Q: A binder for tRNA 5-carboxymethoxyuridine methyltransferase faces a site that mixes charged side chains, nonpolar surfaces and exposed backbone. How does a minibinder make up for the water it displaces from such different groups?

The target sequence is: MQRAGAGHGNRGAQQAGRQRAEICQVSDRHFDQLATRFAEKIYGGAKGAIRLAVLQADLTETLPARPLRVLDIGAGLGHMSLWLAEQGHEVTLAEPAEPMLEGARQRFAEAGQTATFIQAPWQALPGLLSDTYDLVLCHAVLEWLAEPHAILPVLRRLTRDDGWLSLAFYNRDALIYRNLLKGHFRKMRKNDMAGEKQSLTPQQPLDPRELATQLEGLWQVETRSGVRVFHDYMPVEFQARAELTDLLEMELAHRRHPAFAGLGRYLHWMCRPV

The starting binder, 78 residues long, is: MTELEKLEGYLEVVERYYPEAAELIRKGVEELKREGELAEKPVMEALMEAHRRAFEEAGGFPRDVSYVLAALFKEMSF

Backbone model:
């Protein structure tokens, strides 16, 4: 549970002259079909498609062909979890954002699939879950945490000794490279990427080398892929003309290229417990 | 969809669920426009700065609001 000063219902200043019930009751309107469809339209574009394709390819290549017990931490609308459930895996989705979890429930219902749904932040999961899982997903969670390293022992606790962690995170090297290509040299000299962020969400992309050091003693990284290793760097006119199937094929083919993988907008690490 | 269109879509969703938070975030976006910062920053960086300003002005957000903002940001694939 992330509370960097934003915290709990002691937010009287933003509530002055208004009832806290008004803010809470906005959640009662559900994350409805309009908001869900808008978010899905965005996710269904090239960027979302490439992300799903790379994550799915890495999992398909790595995981055994038998049904697995899966925990999806920060599951959002459940795209990856549904894909796994459709392959016969037993999936548990943990998502603290109630509207997102309700959208995931609807997605599963529409697909005729079942899962366990838990509304909880990652900090609460060890107290709620007594078991361990064959596969734990932690996708696009770390960059939102004030102290990303703090989740790593929790992920380990929830993963079987012979299990896997699928870790995907926003790559700081990609942000640096894009800014260099745009000529933002003053920003680069001052390391302003870090100096511009004072908010809990969204947080900074992660330095892969620092994260690798923080994994030591808990996790060994078995494979490293980049997600969108060239797409985001293409001139806009070439992006507009590219066929999606060509983009997917080329991104998949080059996701582990020694020169390109580290340029991915996200990095995807398949990890084993140490 | 352009990054600015994604920004407006994000704000419209937030406004539907948390209109007071959205109002403060829009105020931050408008301030960044007047400062010339929105045209000079990636949309994600501008939106993060607008959130920071809204957070400071509000004295923080309830945890449920913060979780939804983070999850929505993630789903919109900025």
């Amino acid at each position: 549970m992330q509370r960097a000063g934003a915290g709990h219902g002691n937010r009287g200043a933003q509530q002055a002259g208004r009832q806290r019930a008004e803010i809470c009751q906005v959640s009662d309107r559900h994350f409805d079909q309009l908001a869900t469809r808008f978010a899905e339209k965005i996710y269904g574009g090239a960027k979302g498609a490439i992300r799903l394709a790379v994550l799915q390819a890495d999992l398909t290549e790595t995981l055994p062909a038998r049904p697995l017990r899966v925990l999806d931490i920060g599951a959002g609308l459940g795209h990856m979890s549904l894909w796994l459930a459709e392959q016969g895996h037993e999936v548990t989705l943990a998502e603290p954002a109630e509207p997102m979890l309700e959208g995931a429930r609807q997605r599963f219902a529409e697909a005729g699939q079942t899962a366990t749904f838990i509304q909880a932040p990652w900090q609460a999961l060890p107290g709620l879950l007594s078991d361990t899982y064959d596969l734990v997903l932690c996708h696009a969670v770390l960059e939102w945490l004030a102290e990303p390293h703090a989740i790593l022992p929790v992920l380990r606790r929830l993963t079987r000794d012979d299990g896997w962690l699928s870790l995907a995170f926003y790559n700081r090297d990609a942000l640096i490279y894009r800014n260099l290509l745009k000529g933002h040299f003053r920003k680069m000299r001052k390391n302003d990427m870090a100096g511009e962020k004072q908010s809990l969400t969204p947080q900074q992309p992660l330095d892969p080398r620092e994260l690798a050091t923080q994994l030591e003693g808990l996790w060994q990284v078995e494979t490293r892929s980049g997600v969108r290793v060239f797409h985001d760097y293409m001139p806009v006119e070439f992006q507009a003309r590219a066929e999606l199937t060509d983009l997917l094929e080329m991104e998949l083919a080059h996701r582990r290229h020694p020169a390109f993988a580290g340029l991915g907008r996200y990095l995807h690490w398949m990890c084993r417990p140490v | 969809m352009t990054e600015l269109e994604k920004l407006e879509g994000y704000l419209e969703v937030v406004e539907r669920y948390y209109p007071e938070a959205a109002e403060l975030i829009r105020k931050g976006v408008e301030e960044l426009k007047r400062e010339g910062e929105l045209a000079e920053k990636p949309v994600m960086e501008a939106l993060m700065e607008a959130h920071r300003r809204a957070f400071e002005e509000a004295g923080g957000f309830p945890r449920d609001v913060s979780y939804v903002l983070a999850a929505l940001f993630k789903e919109m694939s900025f």

A: In general, buried polar groups need new partners, and nonpolar surfaces need a close fit. All the structures and outcomes here are computed predictions about the interface, not measurements. Each edit is made on the current lead, initially the starting binder, and judged against it.

Q: What happens with R52S/P62Y/M76Y/F78E?

A: The combination is predicted to be damaging. In the current lead, binder Met76 in helix 4 rests against target Phe38 and Ile42, and the backbone of binder Phe78 hydrogen-bonds to target Arg265. The binder's Arg52 and Pro62 make little contact. This design has no reliable pose, so the loss cannot be assigned to any one edit.

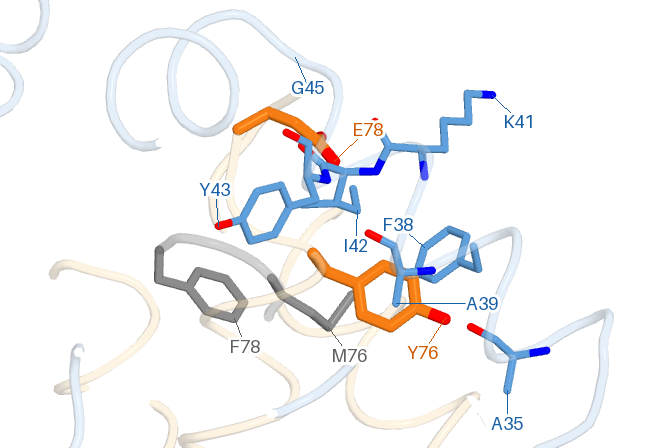
F78E and M76Y are laid onto the earlier pose near target Phe38, Ile42 and Tyr43, with old side chains gray, new ones orange and target residues blue. Throughout, dashed lines are the polar contacts of just the one model drawn; the text counts only contacts that most of the models share.

Q: And A58S, in helix 3?

A: Predicted binding is essentially unchanged. Binder Ala58 only grazes target Ala13, and serine finds no steady partner. The pose shifts and binder Phe73 meets target Gln203, but with no net benefit the edit is not kept.

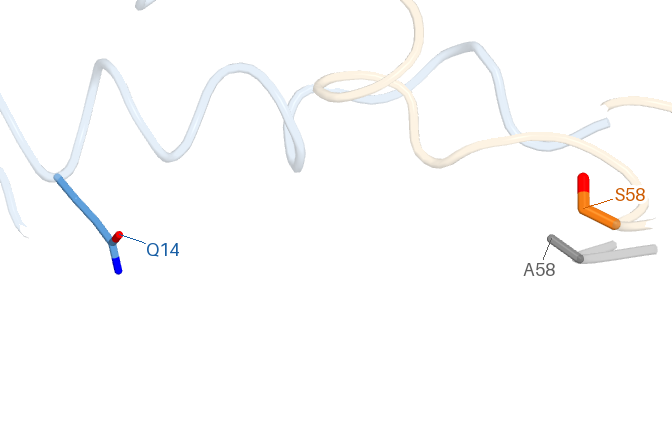
A58S is shown with target Gln14.

Q: How does M48S/F61R/F73Y/E75S fare?

A: It is predicted to bind worse. Before the edits, binder Met48 lies against target Pro202, binder Phe73 against target Trp144, and binder Glu75 hydrogen-bonds to the backbone of target Leu77. Binder Phe61 is peripheral. The two serines may be too short to maintain the old contacts, but the design cannot be placed with confidence.

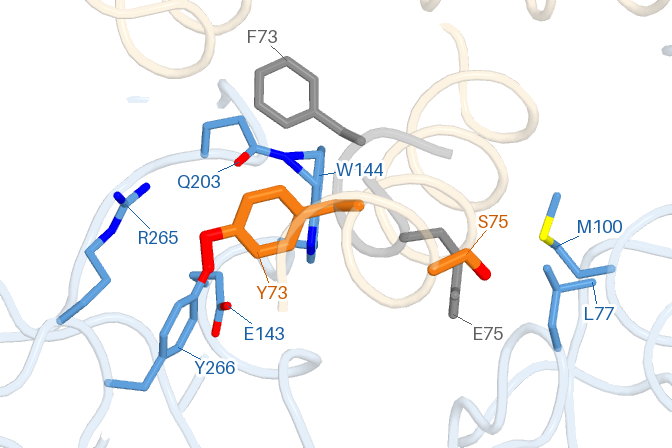
E75S and F73Y appear with target Leu77, Met100, Trp144 and Gln203.

Q: What about A71I, in helix 4?

A: Predicted binding is reduced. Binder Ala71 sits against target Met100, and no dependable pose emerges with isoleucine. A plausible reading is that the space fits a methyl group but not a larger, branched side chain.

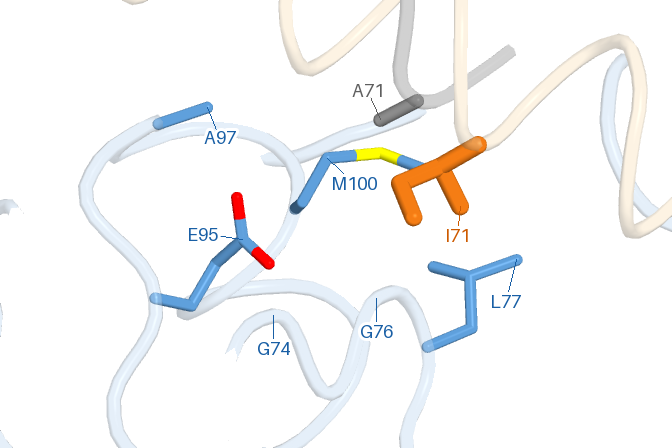
A71I is shown among target Gly74, Gly76, Leu77 and Met100.

Q: What does M44D do in helix 3?

A: It is predicted to be strongly advantageous, and this design becomes the current lead. Binder Met44 only brushes target Arg265, whereas Asp44 forms salt bridges with both target Arg178 and Arg265. A carboxylate probably suits these positive charges as methionine cannot. The pose also shifts, so that binder Glu75 gains a hydrogen bond to target His79 and binder Met1 leaves target Phe38.

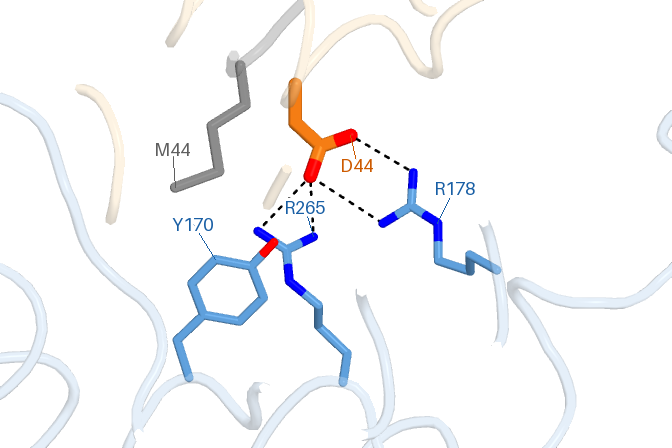
M44D is drawn with target Tyr170, Arg178 and Arg265.

Q: How about Y67R, in helix 4?

A: This design is predicted to bind far worse. Binder Tyr67 covers target Pro96, Ala97 and Leu200, while arginine makes only glancing contact with target Pro96, Ala97 and Pro121. That nonpolar patch likely prefers a broad ring to a flexible, charged chain. The shifted binder picks up contacts through its N-terminal region, but its Asp44 loses the salt bridge to target Arg178.

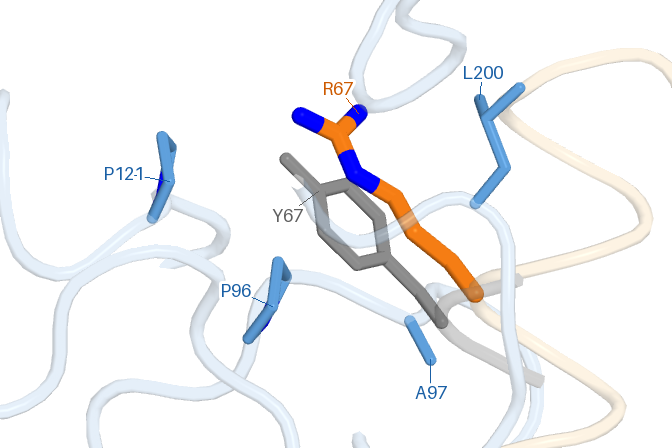
Y67R appears beside target Pro96, Ala97, Pro121 and Leu200.

Q: And G59T, in the loop between helices 3 and 4?

A: Predicted binding is sharply reduced. Binder Gly59 has no steady target contact and the new pose is uncertain, so contacts do not explain this. The loop may need a backbone shape that glycine adopts more easily than threonine.

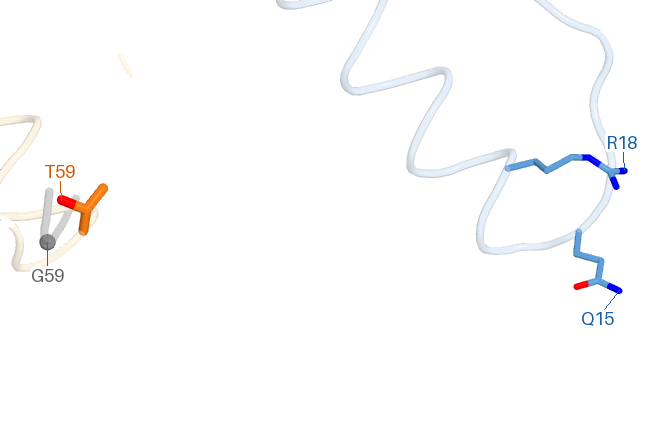
G59T is shown with target Gln15 and Arg18.

Q: What comes of E45Y/G60N/Y67I/L72Y?

A: Together they are predicted to be severely damaging. In the current lead, binder Glu45 touches target Leu175, pairs with target Arg178 and hydrogen-bonds to target Asn179. Binder Tyr67 covers its nonpolar patch, binder Leu72 meets target Met100, and binder Gly60 has no steady partner. Lost charge or altered packing could each matter, but there is no trustworthy pose to inspect.

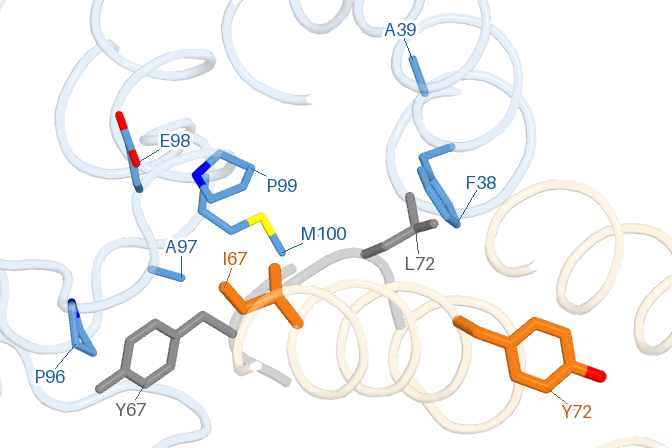
Y67I and L72Y are drawn with target Phe38, Pro96, Ala97 and Met100.

Q: What is the effect of H51M, in helix 3?

A: Predicted binding is greatly improved, and the current lead now carries M44D/H51M. Binder His51 lies against target Thr201, whereas Met51 lies against target Pro202. A flexible, nonpolar chain plausibly fits the proline ring better than polar histidine does. As the pose adjusts, binder Glu45 adds packing against target Arg178, although binder Val68 leaves target Ala97 and binder Ser77 loses a hydrogen bond to target Arg51.

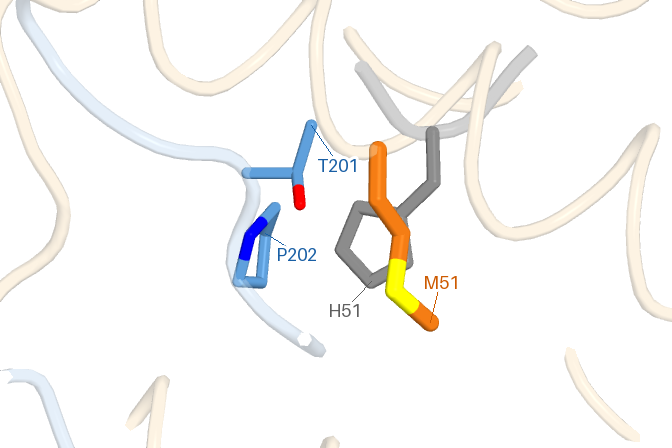
H51M appears with target Thr201 and Pro202.

Q: And R52H/Y67V/L72K/F73V?

A: That design is predicted to bind much worse, and its placement is unresolved. Binder Arg52 hardly reaches the target, but the binder's Tyr67, Leu72 and Phe73 contact target Pro96, Met100 and Trp144, respectively. Shrinking two rings and putting a charge beside methionine probably undermines helix 4 packing, though no edit is isolated.

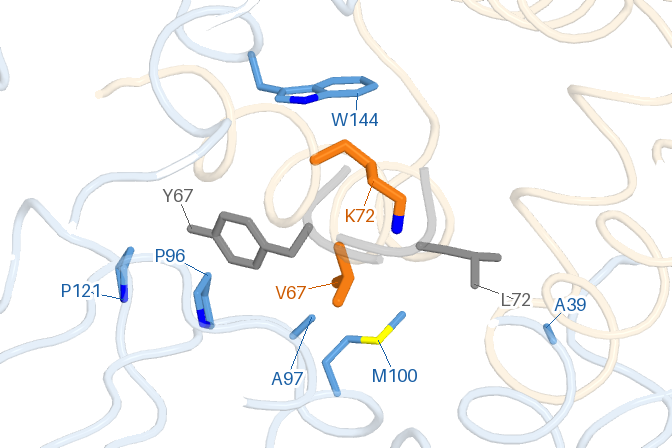
Y67V and L72K are laid onto the earlier pose near target Pro96, Ala97, Met100 and Trp144.

Q: What about K41D, in the loop before helix 3?

A: It is predicted to be damaging. Binder Lys41 sits near the like charge of target Lys187, yet aspartate finds no steady partner. The pose shifts, adding some packing but breaking the salt bridge from binder Asp44 to target Arg178 and the backbone hydrogen bond from binder Phe78 to target Arg265. Those losses may outweigh any relief from repulsion.

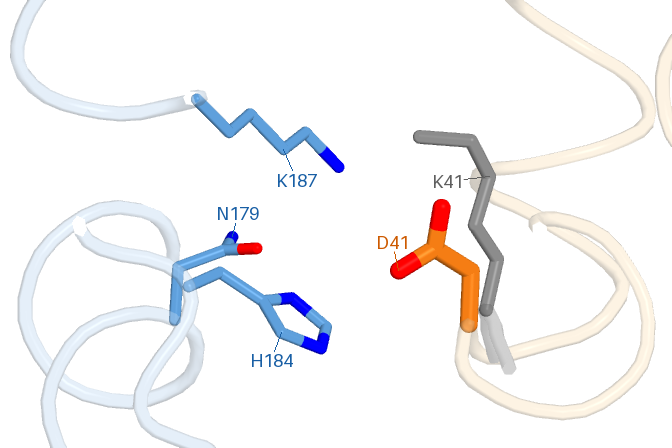
K41D is shown with target Asn179, His184 and Lys187.

Q: How does M48N, in helix 3, compare?

A: It is predicted to be tolerated, and the current lead stays as it is. Binder Met48 rests on target Trp144 and Gln203, while Asn48 hydrogen-bonds to the backbone of that glutamine. Binder Met51 now reaches target Trp144, so the exchange appears roughly even.

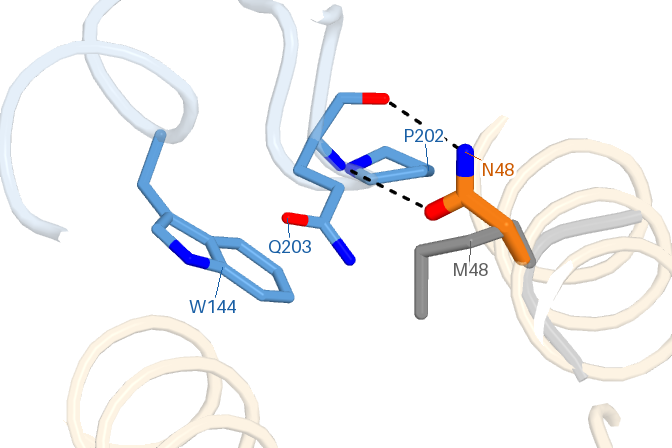
M48N is drawn with target Trp144, Pro202 and Gln203.

Q: And E45I, in the same helix?

A: Predicted binding is greatly reduced. Both side chains touch target Leu175, but isoleucine gives up the salt bridge and packing that binder Glu45 makes with target Arg178. Nearby contacts rearrange too. Nonpolar contact alone seems a poor substitute for the charge pair.

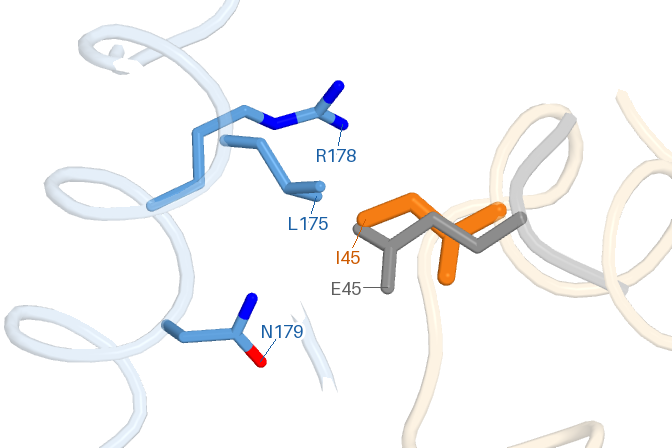
E45I appears beside target Leu175, Arg178 and Asn179.

Q: What does E75I do in helix 4?

A: The design is predicted to bind worse. Binder Glu75 hydrogen-bonds to target His79 and the backbone of target Leu77. Isoleucine nestles against target Leu77 and Met100, but its side chain can make neither bond, which likely accounts for the decline. Binder Phe73 also slips away from target Gln203.

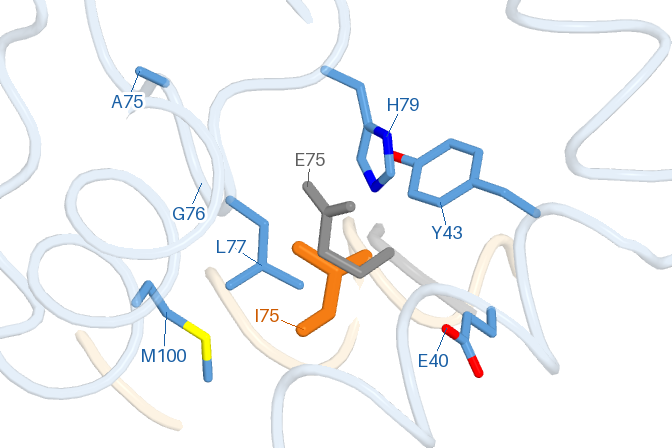
E75I is shown among target Gly76, Leu77, His79 and Met100.

Q: And its neighbor, M76D?

A: This edit is predicted to be highly damaging. In the current lead, binder Met76 leans on target Ala39 and Tyr43, and with aspartate there is no convincing pose. A short, charged side chain would probably lose that packing and be costly to remove from water.

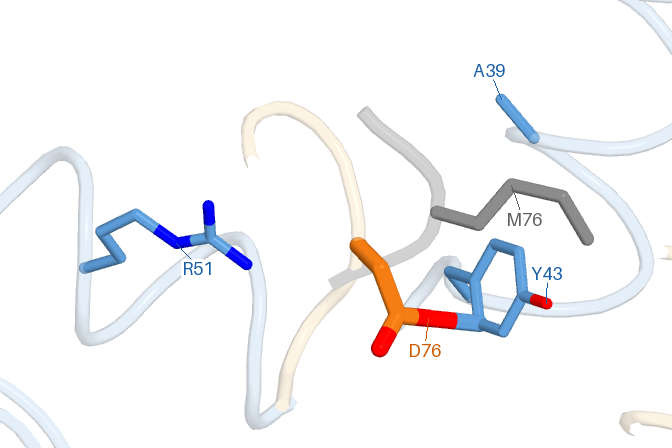
M76D is drawn with target Ala39, Tyr43 and Arg51.

Q: What happens with D44P?

A: It is predicted to bind far worse. Binder Asp44 bridges target Arg178 and Arg265, while proline merely skims the latter. In the shifted pose, binder Glu45 also loses its salt bridge to target Arg178. Both methionine and proline fall well short of aspartate here, which points to the charge, though proline may also disturb the backbone.

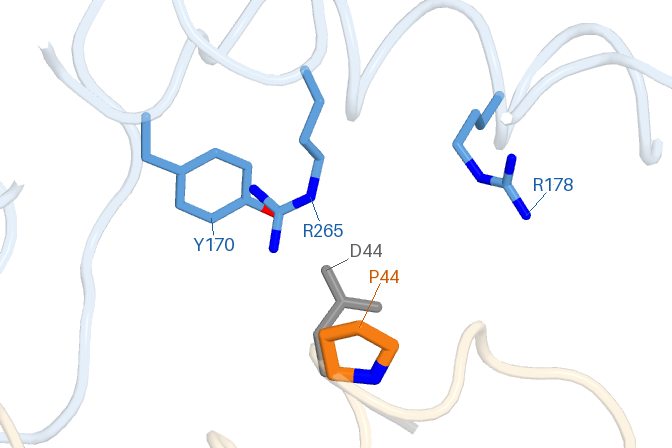
D44P appears with target Tyr170, Arg178 and Arg265.

Q: How does K41D/P42N/M48N/V68F fare?

A: Predicted binding is improved, making this the current lead. Binder Asp41 now engages target Lys182 through a salt bridge and a backbone hydrogen bond. Binder Asn42 only grazes that lysine, whereas Pro42 rests on both it and target Arg178. Binder Asn48 again bonds to the backbone of target Gln203, with binder Met51 reaching target Trp144. In helix 4, binder Phe68 spans target Pro99 and Met100, where valine reaches only the proline.

Since K41D alone is predicted to be damaging and M48N alone neutral, context seems to matter, and no single edit can take the credit.

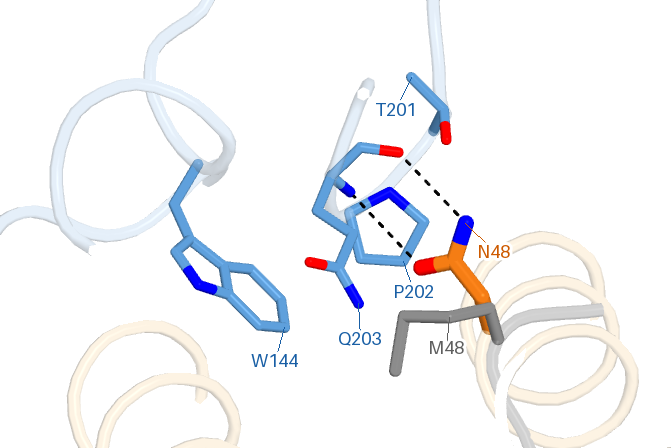
M48N is shown with target Trp144, Thr201, Pro202 and Gln203.

Q: Which design ranks best overall?

A: The one carrying K41D/P42N/M44D/M48N/H51M/V68F. It is predicted to bind far better than the starting binder, with a confidently modelled interface.

Its sequence is: MTELEKLEGYLEVVERYYPEAAELIRKGVEELKREGELAEDNVDEALNEAMRRAFEEAGGFPRDVSYFLAALFKEMSF

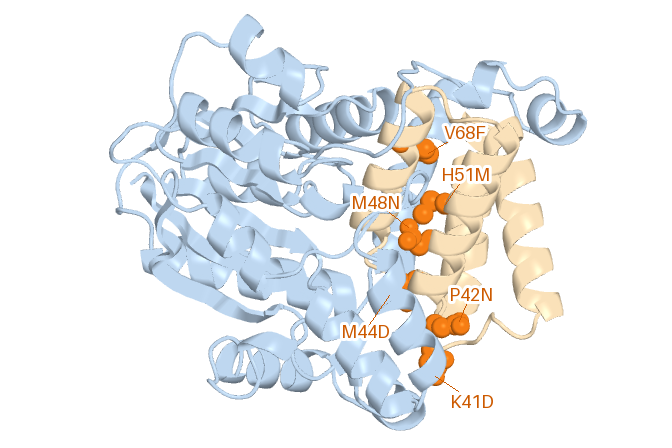
The whole final complex shows the target in pale blue and the binder in pale orange, with side chains that differ from the start as orange spheres.

Q: So what does this target want from a binder?

A: The predictions favor acidic side chains at binder positions 44 and 45, facing the target's basic patch around Arg178 and Arg265, and a flexible, nonpolar methionine at 51 against target Pro202 and Trp144. Binder position 48 accepts methionine or asparagine, while Asp41 is favored only alongside its companion edits.

On helix 4, they favor the binder's aromatic Tyr67 over target Pro96 and Ala97, a small Ala71 beside target Met100, a hydrogen-bonding Glu75 at the backbone of target Leu77, and a nonpolar Met76. The binder's Phe68, Leu72 and Phe73 add hydrophobic packing, though their evidence comes only from combined edits.

The changes to avoid in the binder are removing the carboxylates at 44, 45 or 75, placing arginine at 67 or aspartate at 76, adding branched bulk at 71, and swapping loop Gly59 for threonine, even though that glycine makes no steady contact with the target.